Designing a nanobody against a plasmid stabilization protein

The site on this plasmid stabilization protein from Phyllobacteriaceae posed a problem of mixed chemistry. Its helices and a neighboring strand placed leucines and isoleucines among charged side chains, so a binder had to cover greasy surface without leaving polar groups cut off from both water and hydrogen-bonding partners.

The target sequence: MKIRLTKAAIRDLREAQTHIAADSEEAARQLVLRLDRAITLPGEKPTIGRPTSEKAIREWSVPGLPFLIPYRIADDAVEIIRLFHTSRMRPPHWL

The starting binder, a nanobody of 125 residues: QVQLQESGGGLVQAGGSLRLSCAASGRTDLIQTMGWFRQAPGKEREFVAAINTIIGLTKYVDSVKGRFTISRDNSKNTVYLEMNSLKPEDTAVYYCGATNNITLKNIGVSDMDYWGQGTQVTVSS

Here is the predicted structure of the unmutated complex.
């Protein structure tokens, strides 16, 4: 399946990159590469994430990284809703 | 709609260099990846290079690694392909493609949502 990011997910990715790049641009690049690689998995296996209370939204915890990925299937694509850092307080709703 | 316009093609001797440009216009918010593809006479269109529009991650086909560089100018919605050490086997029509798919893994011709009209690159021996 194709994978696309919402505007919110794009913002999350840029914020994560910017935060880490303040200390190390190479570490920021490596994180982004790992996240880019990780988001392909819901495209290959759309059921990998667990269901949530929000209908059609699944969550996938990225192995080895402190990120939670809420996503949904829309128009034959996986739509990444957020790239949520697990140190933050989880919101009551993704949408 | 998204419109893609390639430029910069031409005739060059082997060992030479060319720089291709692809300018995107229209609904550019629908583009998360842009790439270069090429089609030699009698062959299928093949992937050359791609760049993620968000963070600038790149991918290349093995045969051009070290010789070609893809880059982008976010302010102009334009991607470039700097082609160095050109060989006769690089002769092809080069096409710009764009897609609303952020990932570069397994990216290919079937993943593109929009295409340019192509620009001819001819490398003579």
């Amino acid at each position: 399946m194709k994978i696309r990011l919402t505007k919110a997910a794009i913002r999350d990715l840029r914020e994560a990159q910017t935060h880490i790049a303040a200390d190390s641009e190479e570490a920021a690049r490596q994180l982004v590469l790992r996240l880019d690689r990780a988001i392909t998995l819901p495209g290959e296996k759309p059921t990998i994430g667990r269901p949530t209370s929000e209908k059609a939204i699944r969550e996938w915890s990225v192995p080895g990284l402190p990120f939670l990925i809420p996503y949904r299937i829309a128009d034959d694509a996986v739509e990444i809703i957020r790239l949520f850092h697990t140190s933050r307080m989880r919101p009551p709703h993704w949408l | 709609q998204v419109q893609l316009q390639e430029s910069g093609g031409g005739l060059v001797q082997a060992g030479g260099s060319l720089r291709l440009s692809c300018a995107a216009s229209g609904r550019t918010d629908l583009i998360q990846t842009m790439g270069w593809f090429r089609q030699a006479p009698g062959k299928e269109r093949e992937f050359v290079a791609a760049i993620n529009t968000i963070i600038g991650l790149t991918k290349y086909v093995d045969s051009v690694k070290g010789r070609f560089t893809i880059s982008r100018d976010n302010s102009k919605n334009t991607v470039y392909l700097e082609m160095n050490s050109l060989k006769p086997e690089d002769t092809a029509v080069y096409y710009c493609g764009a897609t609303n798919n952020i990932t570069l893994k397994n990216i290919g011709v079937s993943d593109m949502d929009y295409w340019g009209q192509g620009t001819q690159v001819t490398v003579s021996s």

All structures and outcomes here were computed rather than measured, so every effect on binding is a prediction. Residues were numbered sequentially along each chain, not by an antibody scheme, and CDR1, CDR2 and CDR3 denote the nanobody's binding loops. Each mutant was made from the running best and compared with it. That role first fell to the starting design, which could not be placed reliably on the target.

1. With tyrosine in place of Leu30 in the binder's CDR1, affinity for the target was predicted to decrease. Neither version settled into a trustworthy position, so there were no contacts to explain the difference, and the starting design stayed.

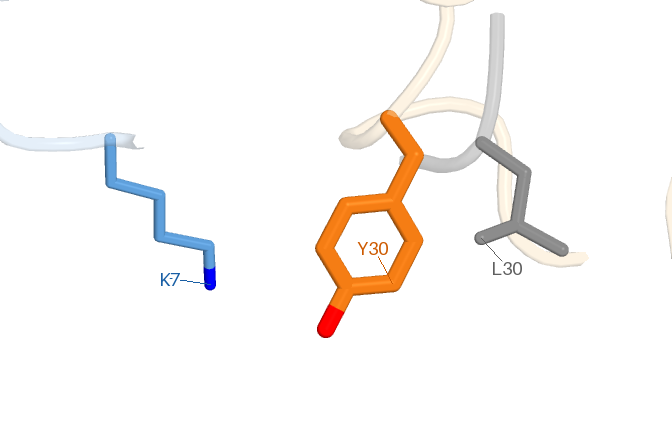
Tyrosine in place of Leu30 is shown with target Lys7, with the old side chain gray, the new one orange and the target blue. Only one of the repeated predictions is pictured each time, with dashes for its possible hydrogen bonds; a bond that most other predictions lack is treated as absent in the text.

2. The form with phenylalanine in place of Asn101, in CDR3, was predicted to perform better than the running best. The binder now had a credible position, with the new ring resting against target Lys2 and Ala77. Exchanging a small polar amide for a nonpolar surface may have helped the loop settle there. Phe101 was carried forward.

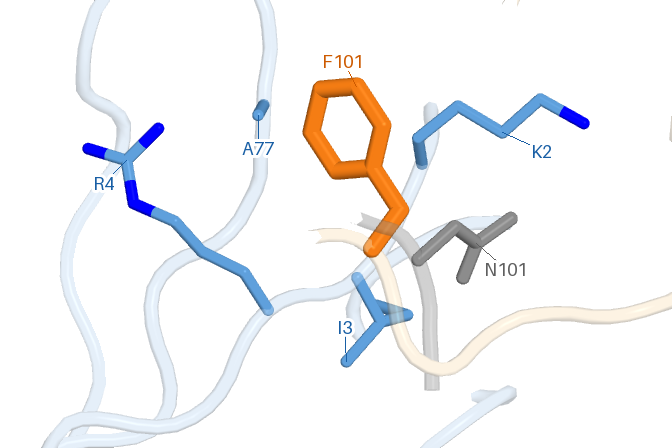
Phenylalanine in place of Asn101 is shown with target Lys2, Ile3, Arg4 and Ala77.

3. Once tryptophan was introduced in place of Ile102 in CDR3, the nanobody became a far tighter binder in the model. Isoleucine had made a backbone-to-backbone hydrogen bond with target Ile3 and lain against Ile3 and Leu5. Tryptophan kept all of this, reached target Leu13 and Ile39, and added a hydrogen bond to Asp36. Its indole seemed to suit the mixed site, offering a broad face to the aliphatic residues and an NH to the carboxylate. Binder Gln32 took over from Ile54 at target Ile10, while binder Phe101 left Ala77 and Thr103 lost a hydrogen bond to the target's Ile3 backbone. Trp102 was kept.

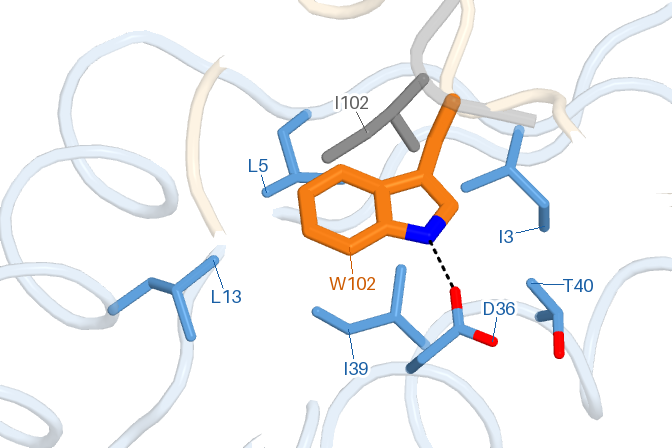
Tryptophan in place of Ile102 is shown with target Ile3, Leu5, Leu13, Asp36, Ile39 and Thr40.

4. Tyrosine in place of Asp111, in CDR3, was predicted to leave complex formation essentially unaffected. A salt bridge with target Lys2 gave way to packing against the same lysine. Binder Ile54 also returned to target Ile10, and binder Arg27 no longer sat near the like charge of Lys7. These gains may have offset the lost ion pair. The replacement was not adopted.

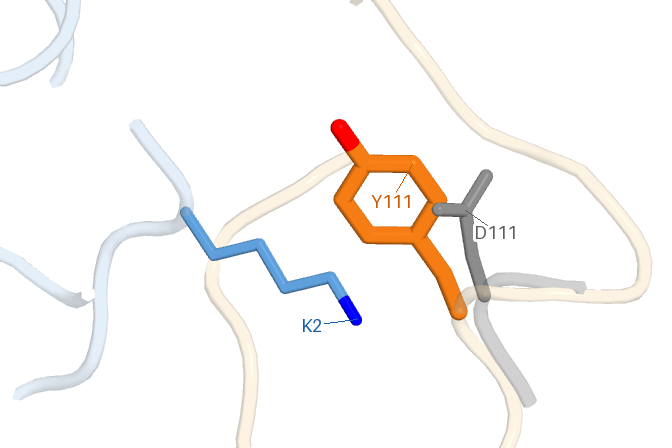
Tyrosine in place of Asp111 is shown with target Lys2.

5. With leucine in place of Phe101 in CDR3, affinity was predicted to increase. The ring had by now been touching target Lys2 and Arg4, whereas leucine touched only Lys2, and binder Ile54 regained its contact with target Ile10. Perhaps the smaller nonpolar side chain let the other loops sit more comfortably. The running best now carried Leu101 and Trp102.

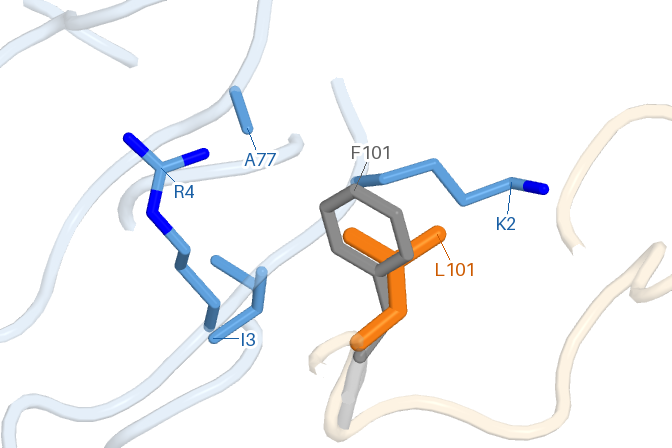
Leucine in place of Phe101 is shown with target Lys2, Ile3, Arg4 and Ala77.

6. The mutant with tryptophan in place of Ile55, in CDR2, performed far worse than the running best in the predictions. Isoleucine had rested on target Val32 and Asp36. Tryptophan added Leu13, Gln17, Leu35, Ile39 and Leu83, along with a hydrogen bond to the Leu13 backbone, and its binder neighbor Ile54 gained contacts too. However, packing was lost between binder Asp29 and target Lys7, and between binder Thr103 and target Thr40. The bulky ring may have shifted the whole binder into a poorer fit despite touching more of the target.

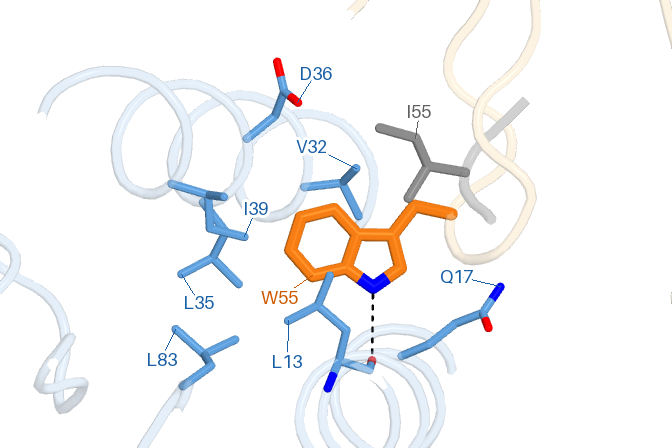
Tryptophan in place of Ile55 is shown with target Leu13, Gln17, Val32, Leu35, Asp36, Ile39 and Leu83.

7. Once leucine stood in place of Ile55, the nanobody was expected to be a weaker binder. Leucine retained target Val32 and Asp36 and added Leu13. Binder Leu30 and Ile54 picked up contacts, but Thr103 came away from target Ile3 and Thr40. Since leucine and isoleucine are isomers, the result suggested that shape mattered here, with isoleucine's branch near the backbone fitting better. Ile55 stayed.

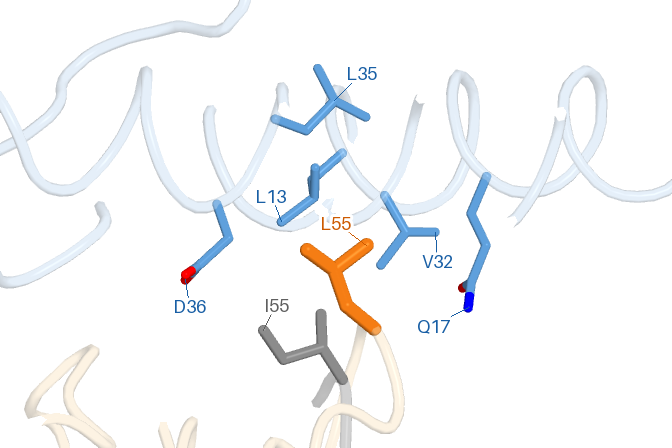
Leucine in place of Ile55 is shown with target Leu13, Gln17, Val32, Leu35 and Asp36.

8. Valine in place of Trp102, in CDR3, was predicted to disfavor complex formation strongly. The binder no longer had a dependable position on the target. Valine, although hydrophobic, was presumably too short to span target Ile3, Leu5, Leu13 and Ile39, and its side chain could offer no hydrogen bond to Asp36.

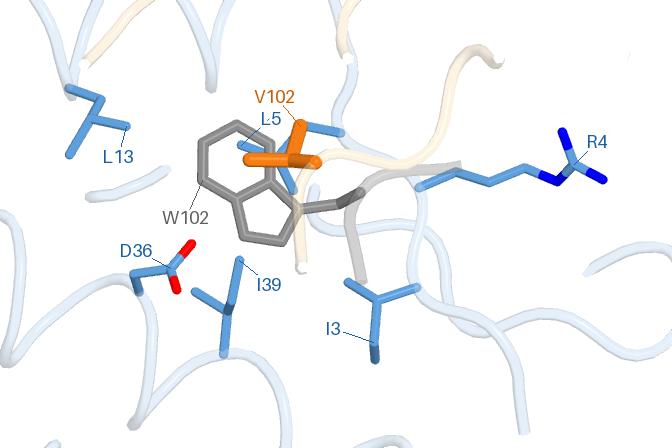
Valine in place of Trp102 is shown with target Ile3, Arg4, Leu5, Leu13, Asp36 and Ile39.

9. With proline in place of Arg27 in CDR1, affinity was expected to stay about where it was. Arginine had been close to the positive charge of target Lys7, while proline made no lasting contact. Packing against that lysine passed from binder Asp29 to Leu30. Any repulsion was apparently mild, or its relief was canceled by the rearrangement, and Arg27 remained.

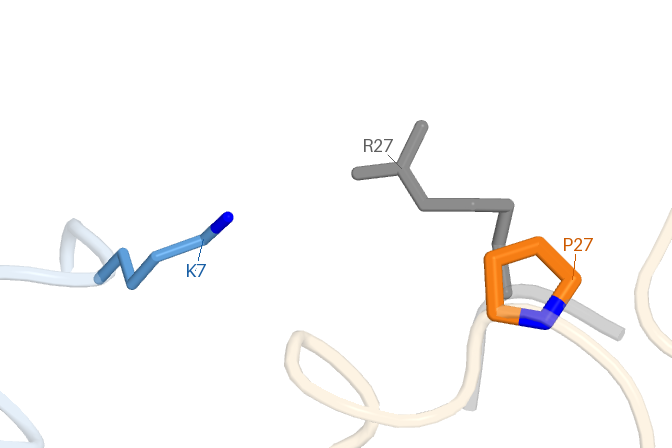
Proline in place of Arg27 is shown with target Lys7.

10. The form with tryptophan in place of Gln32, in CDR1, was computed to perform far worse than the running best. Both residues hydrogen-bonded to the backbone of target Leu5 and touched Ile10, but only glutamine also packed against Leu5. New contacts from binder Leu30 to target Lys7 and from binder Trp102 to target Ile10 did not compensate. A slender amide probably fitted beside the strand better than a rigid ring, though the contacts hardly explained so large a drop.

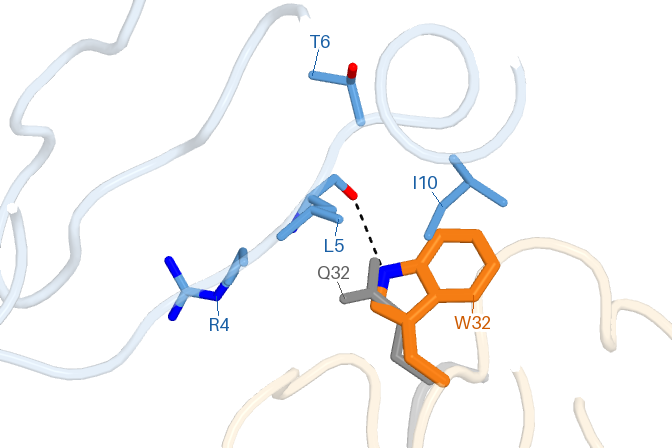
Tryptophan in place of Gln32 is shown with target Arg4, Leu5, Thr6 and Ile10.

11. Once tryptophan was put in place of Thr103 in CDR3, the modeled binding became much weaker. Threonine had nestled against target Ile3 and Thr40, whereas tryptophan only grazed Asp36. Binder Ile55 gained a contact with target Leu13, but the indole seemingly found no room where the small threonine had been.

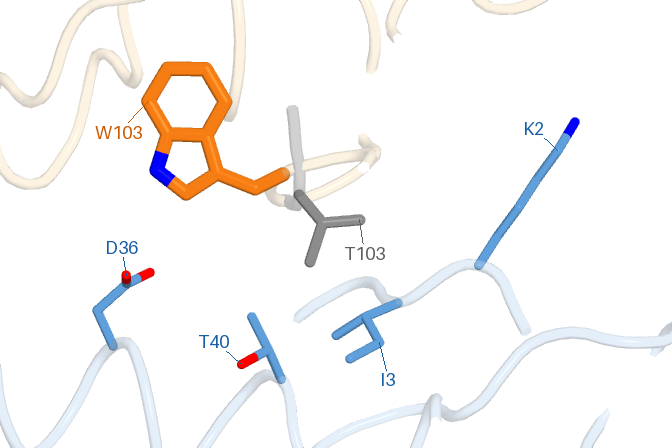
Tryptophan in place of Thr103 is shown with target Lys2, Ile3, Asp36 and Thr40.

12. Glycine in place of Asn106, in CDR3, left predicted complex formation about the same. A hydrogen bond from this residue's backbone to target Lys2 faded to a glancing contact, while binder Asp111 gained packing on that lysine. Binder Thr103 also lost its contacts with target Ile3 and Thr40, so losing them did not always bring a net penalty. Asn106 was retained.

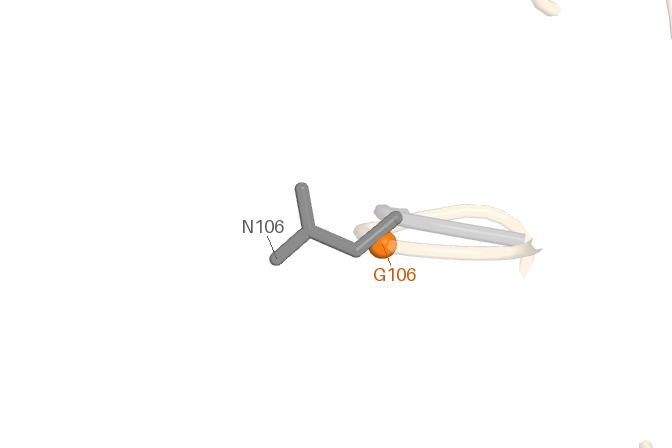
Glycine in place of Asn106 is shown with no target residue near enough to be drawn.

13. With isoleucine in place of Thr103 in CDR3, affinity was predicted to fall. Threonine's contacts with target Ile3 and Thr40 disappeared, and isoleucine found no stable partner, although binder Leu30 and Ile54 gained contacts elsewhere. Together with the tryptophan mutant, this suggested a preference for a small side chain here, possibly a polar one.

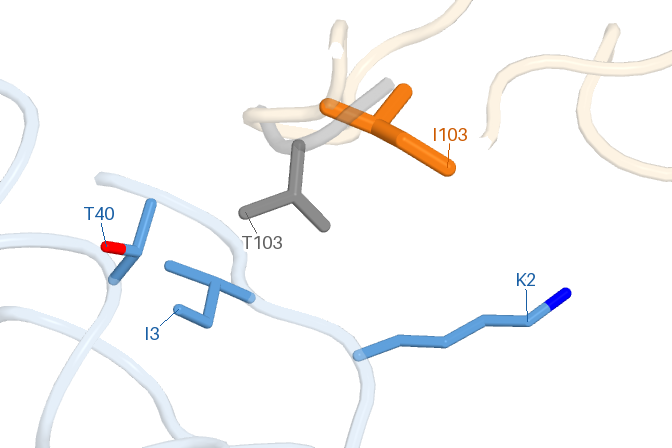
Isoleucine in place of Thr103 is shown with target Lys2, Ile3 and Thr40.

14. The mutant with glycine in place of Trp102 was predicted to fare far worse than the running best. No reliable arrangement of the complex emerged. Glycine could in principle still have made the backbone hydrogen bond with target Ile3, so that bond was probably insufficient to hold CDR3 without the side chain.

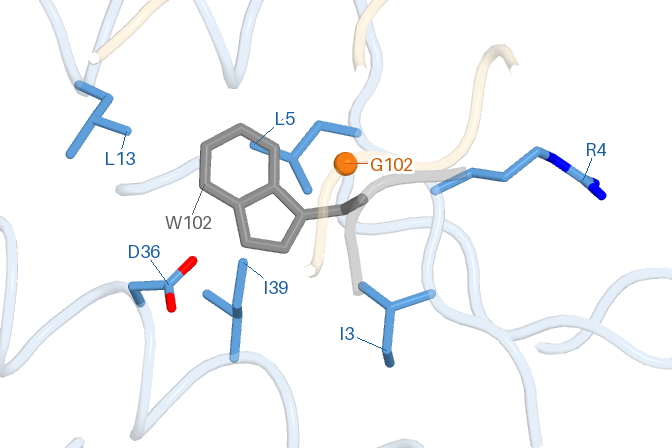
Glycine in place of Trp102 is shown with target Ile3, Arg4, Leu5, Leu13, Asp36 and Ile39.

15. Once isoleucine was restored in place of Trp102, the nanobody became a far weaker binder in the model. With the indole's packing and its hydrogen bond to target Asp36 gone, the binder's placement was again uncertain. Ile102 had supported a defined complex beside Phe101 but did not beside Leu101, which suggested that leucine's advantage depended on the neighboring tryptophan.

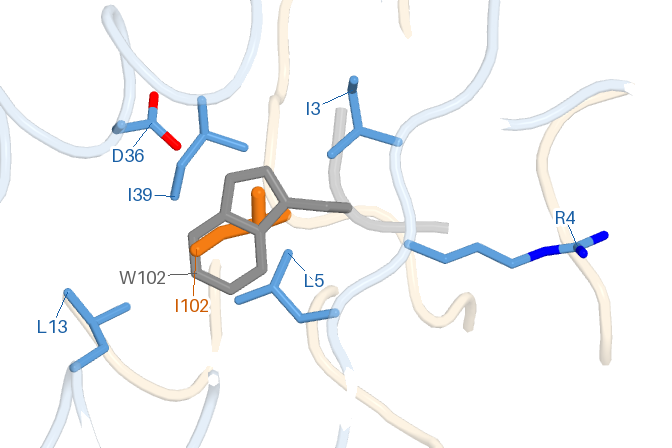
Isoleucine in place of Trp102 is shown with target Ile3, Arg4, Leu5, Leu13, Asp36 and Ile39.

16. Tyrosine in place of Asp29, in CDR1, was expected to disfavor complex formation. Aspartate had both packed against target Lys7 and formed a salt bridge with it, and tyrosine preserved only the packing. Binder Arg27 was no longer near that lysine, but the lost attraction apparently outweighed this relief.

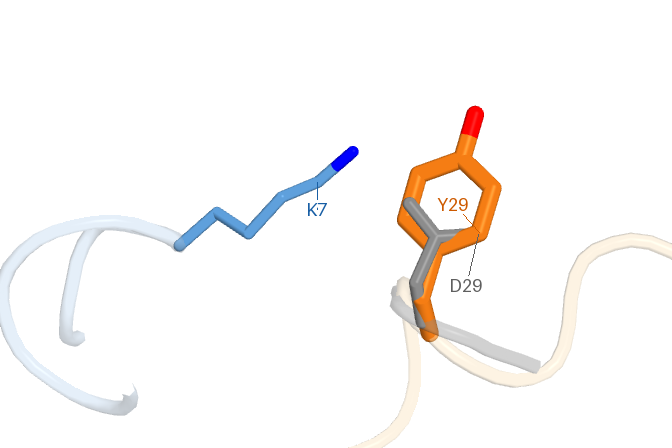
Tyrosine in place of Asp29 is shown with target Lys7.

17. With phenylalanine in place of Asp111 in CDR3, predicted affinity dropped sharply. The salt bridge to target Lys2 became simple packing, and binder Thr103 lost touch with target Thr40. Tyrosine had given up the same bridge at no evident cost, so charge alone could not explain the result. Its hydroxyl may have suited this polar spot, but it had been tested with Phe101 rather than Leu101, which left the comparison uncertain.

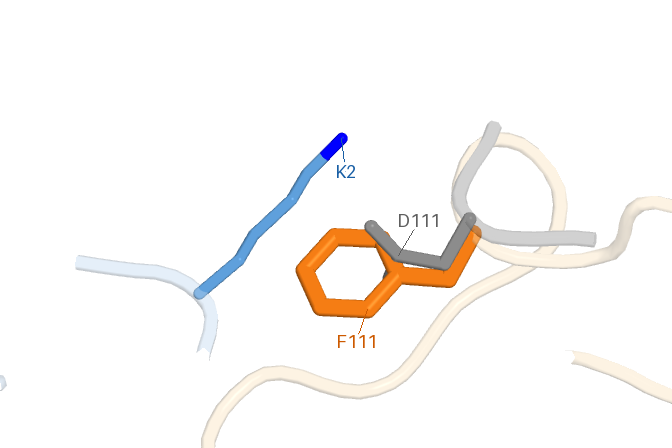
Phenylalanine in place of Asp111 is shown with target Lys2.

The best design overall was the fifth mutant, with leucine in place of Asn101 and tryptophan in place of Ile102. Its interface was modeled with confidence, and it was predicted to bind far better than the start.

Its sequence: QVQLQESGGGLVQAGGSLRLSCAASGRTDLIQTMGWFRQAPGKEREFVAAINTIIGLTKYVDSVKGRFTISRDNSKNTVYLEMNSLKPEDTAVYYCGATNLWTLKNIGVSDMDYWGQGTQVTVSS

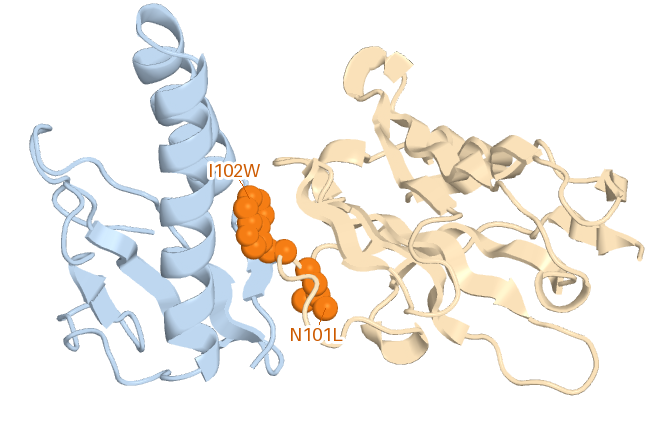
The whole final complex is shown with the target pale blue, the binder pale orange and the side chains that differ from the start as orange spheres.

Above all, the predictions favored tryptophan at binder position 102, where it paired its backbone with target Ile3, covered Ile3, Leu5, Leu13 and Ile39, and hydrogen-bonded to Asp36. Beside it they favored a medium-sized nonpolar leucine at 101 and a small threonine at 103. In the other loops they preferred a slender glutamine at 32 against target Leu5 and Ile10, and isoleucine at 55 against target Val32 and Asp36. Binder aspartates at 29 and 111 complemented target Lys7 and Lys2, although tyrosine was tolerated at 111, as were proline at 27 and glycine at 106.

The changes to avoid were shrinking Trp102, putting tryptophan at 32, 55 or 103, and trading Asp29 for tyrosine or Asp111 for phenylalanine. Even leucine at 55 and isoleucine at 103 lowered predicted binding. In these models the target favored one large aromatic anchor, surrounded by smaller side chains of matching shape and charge.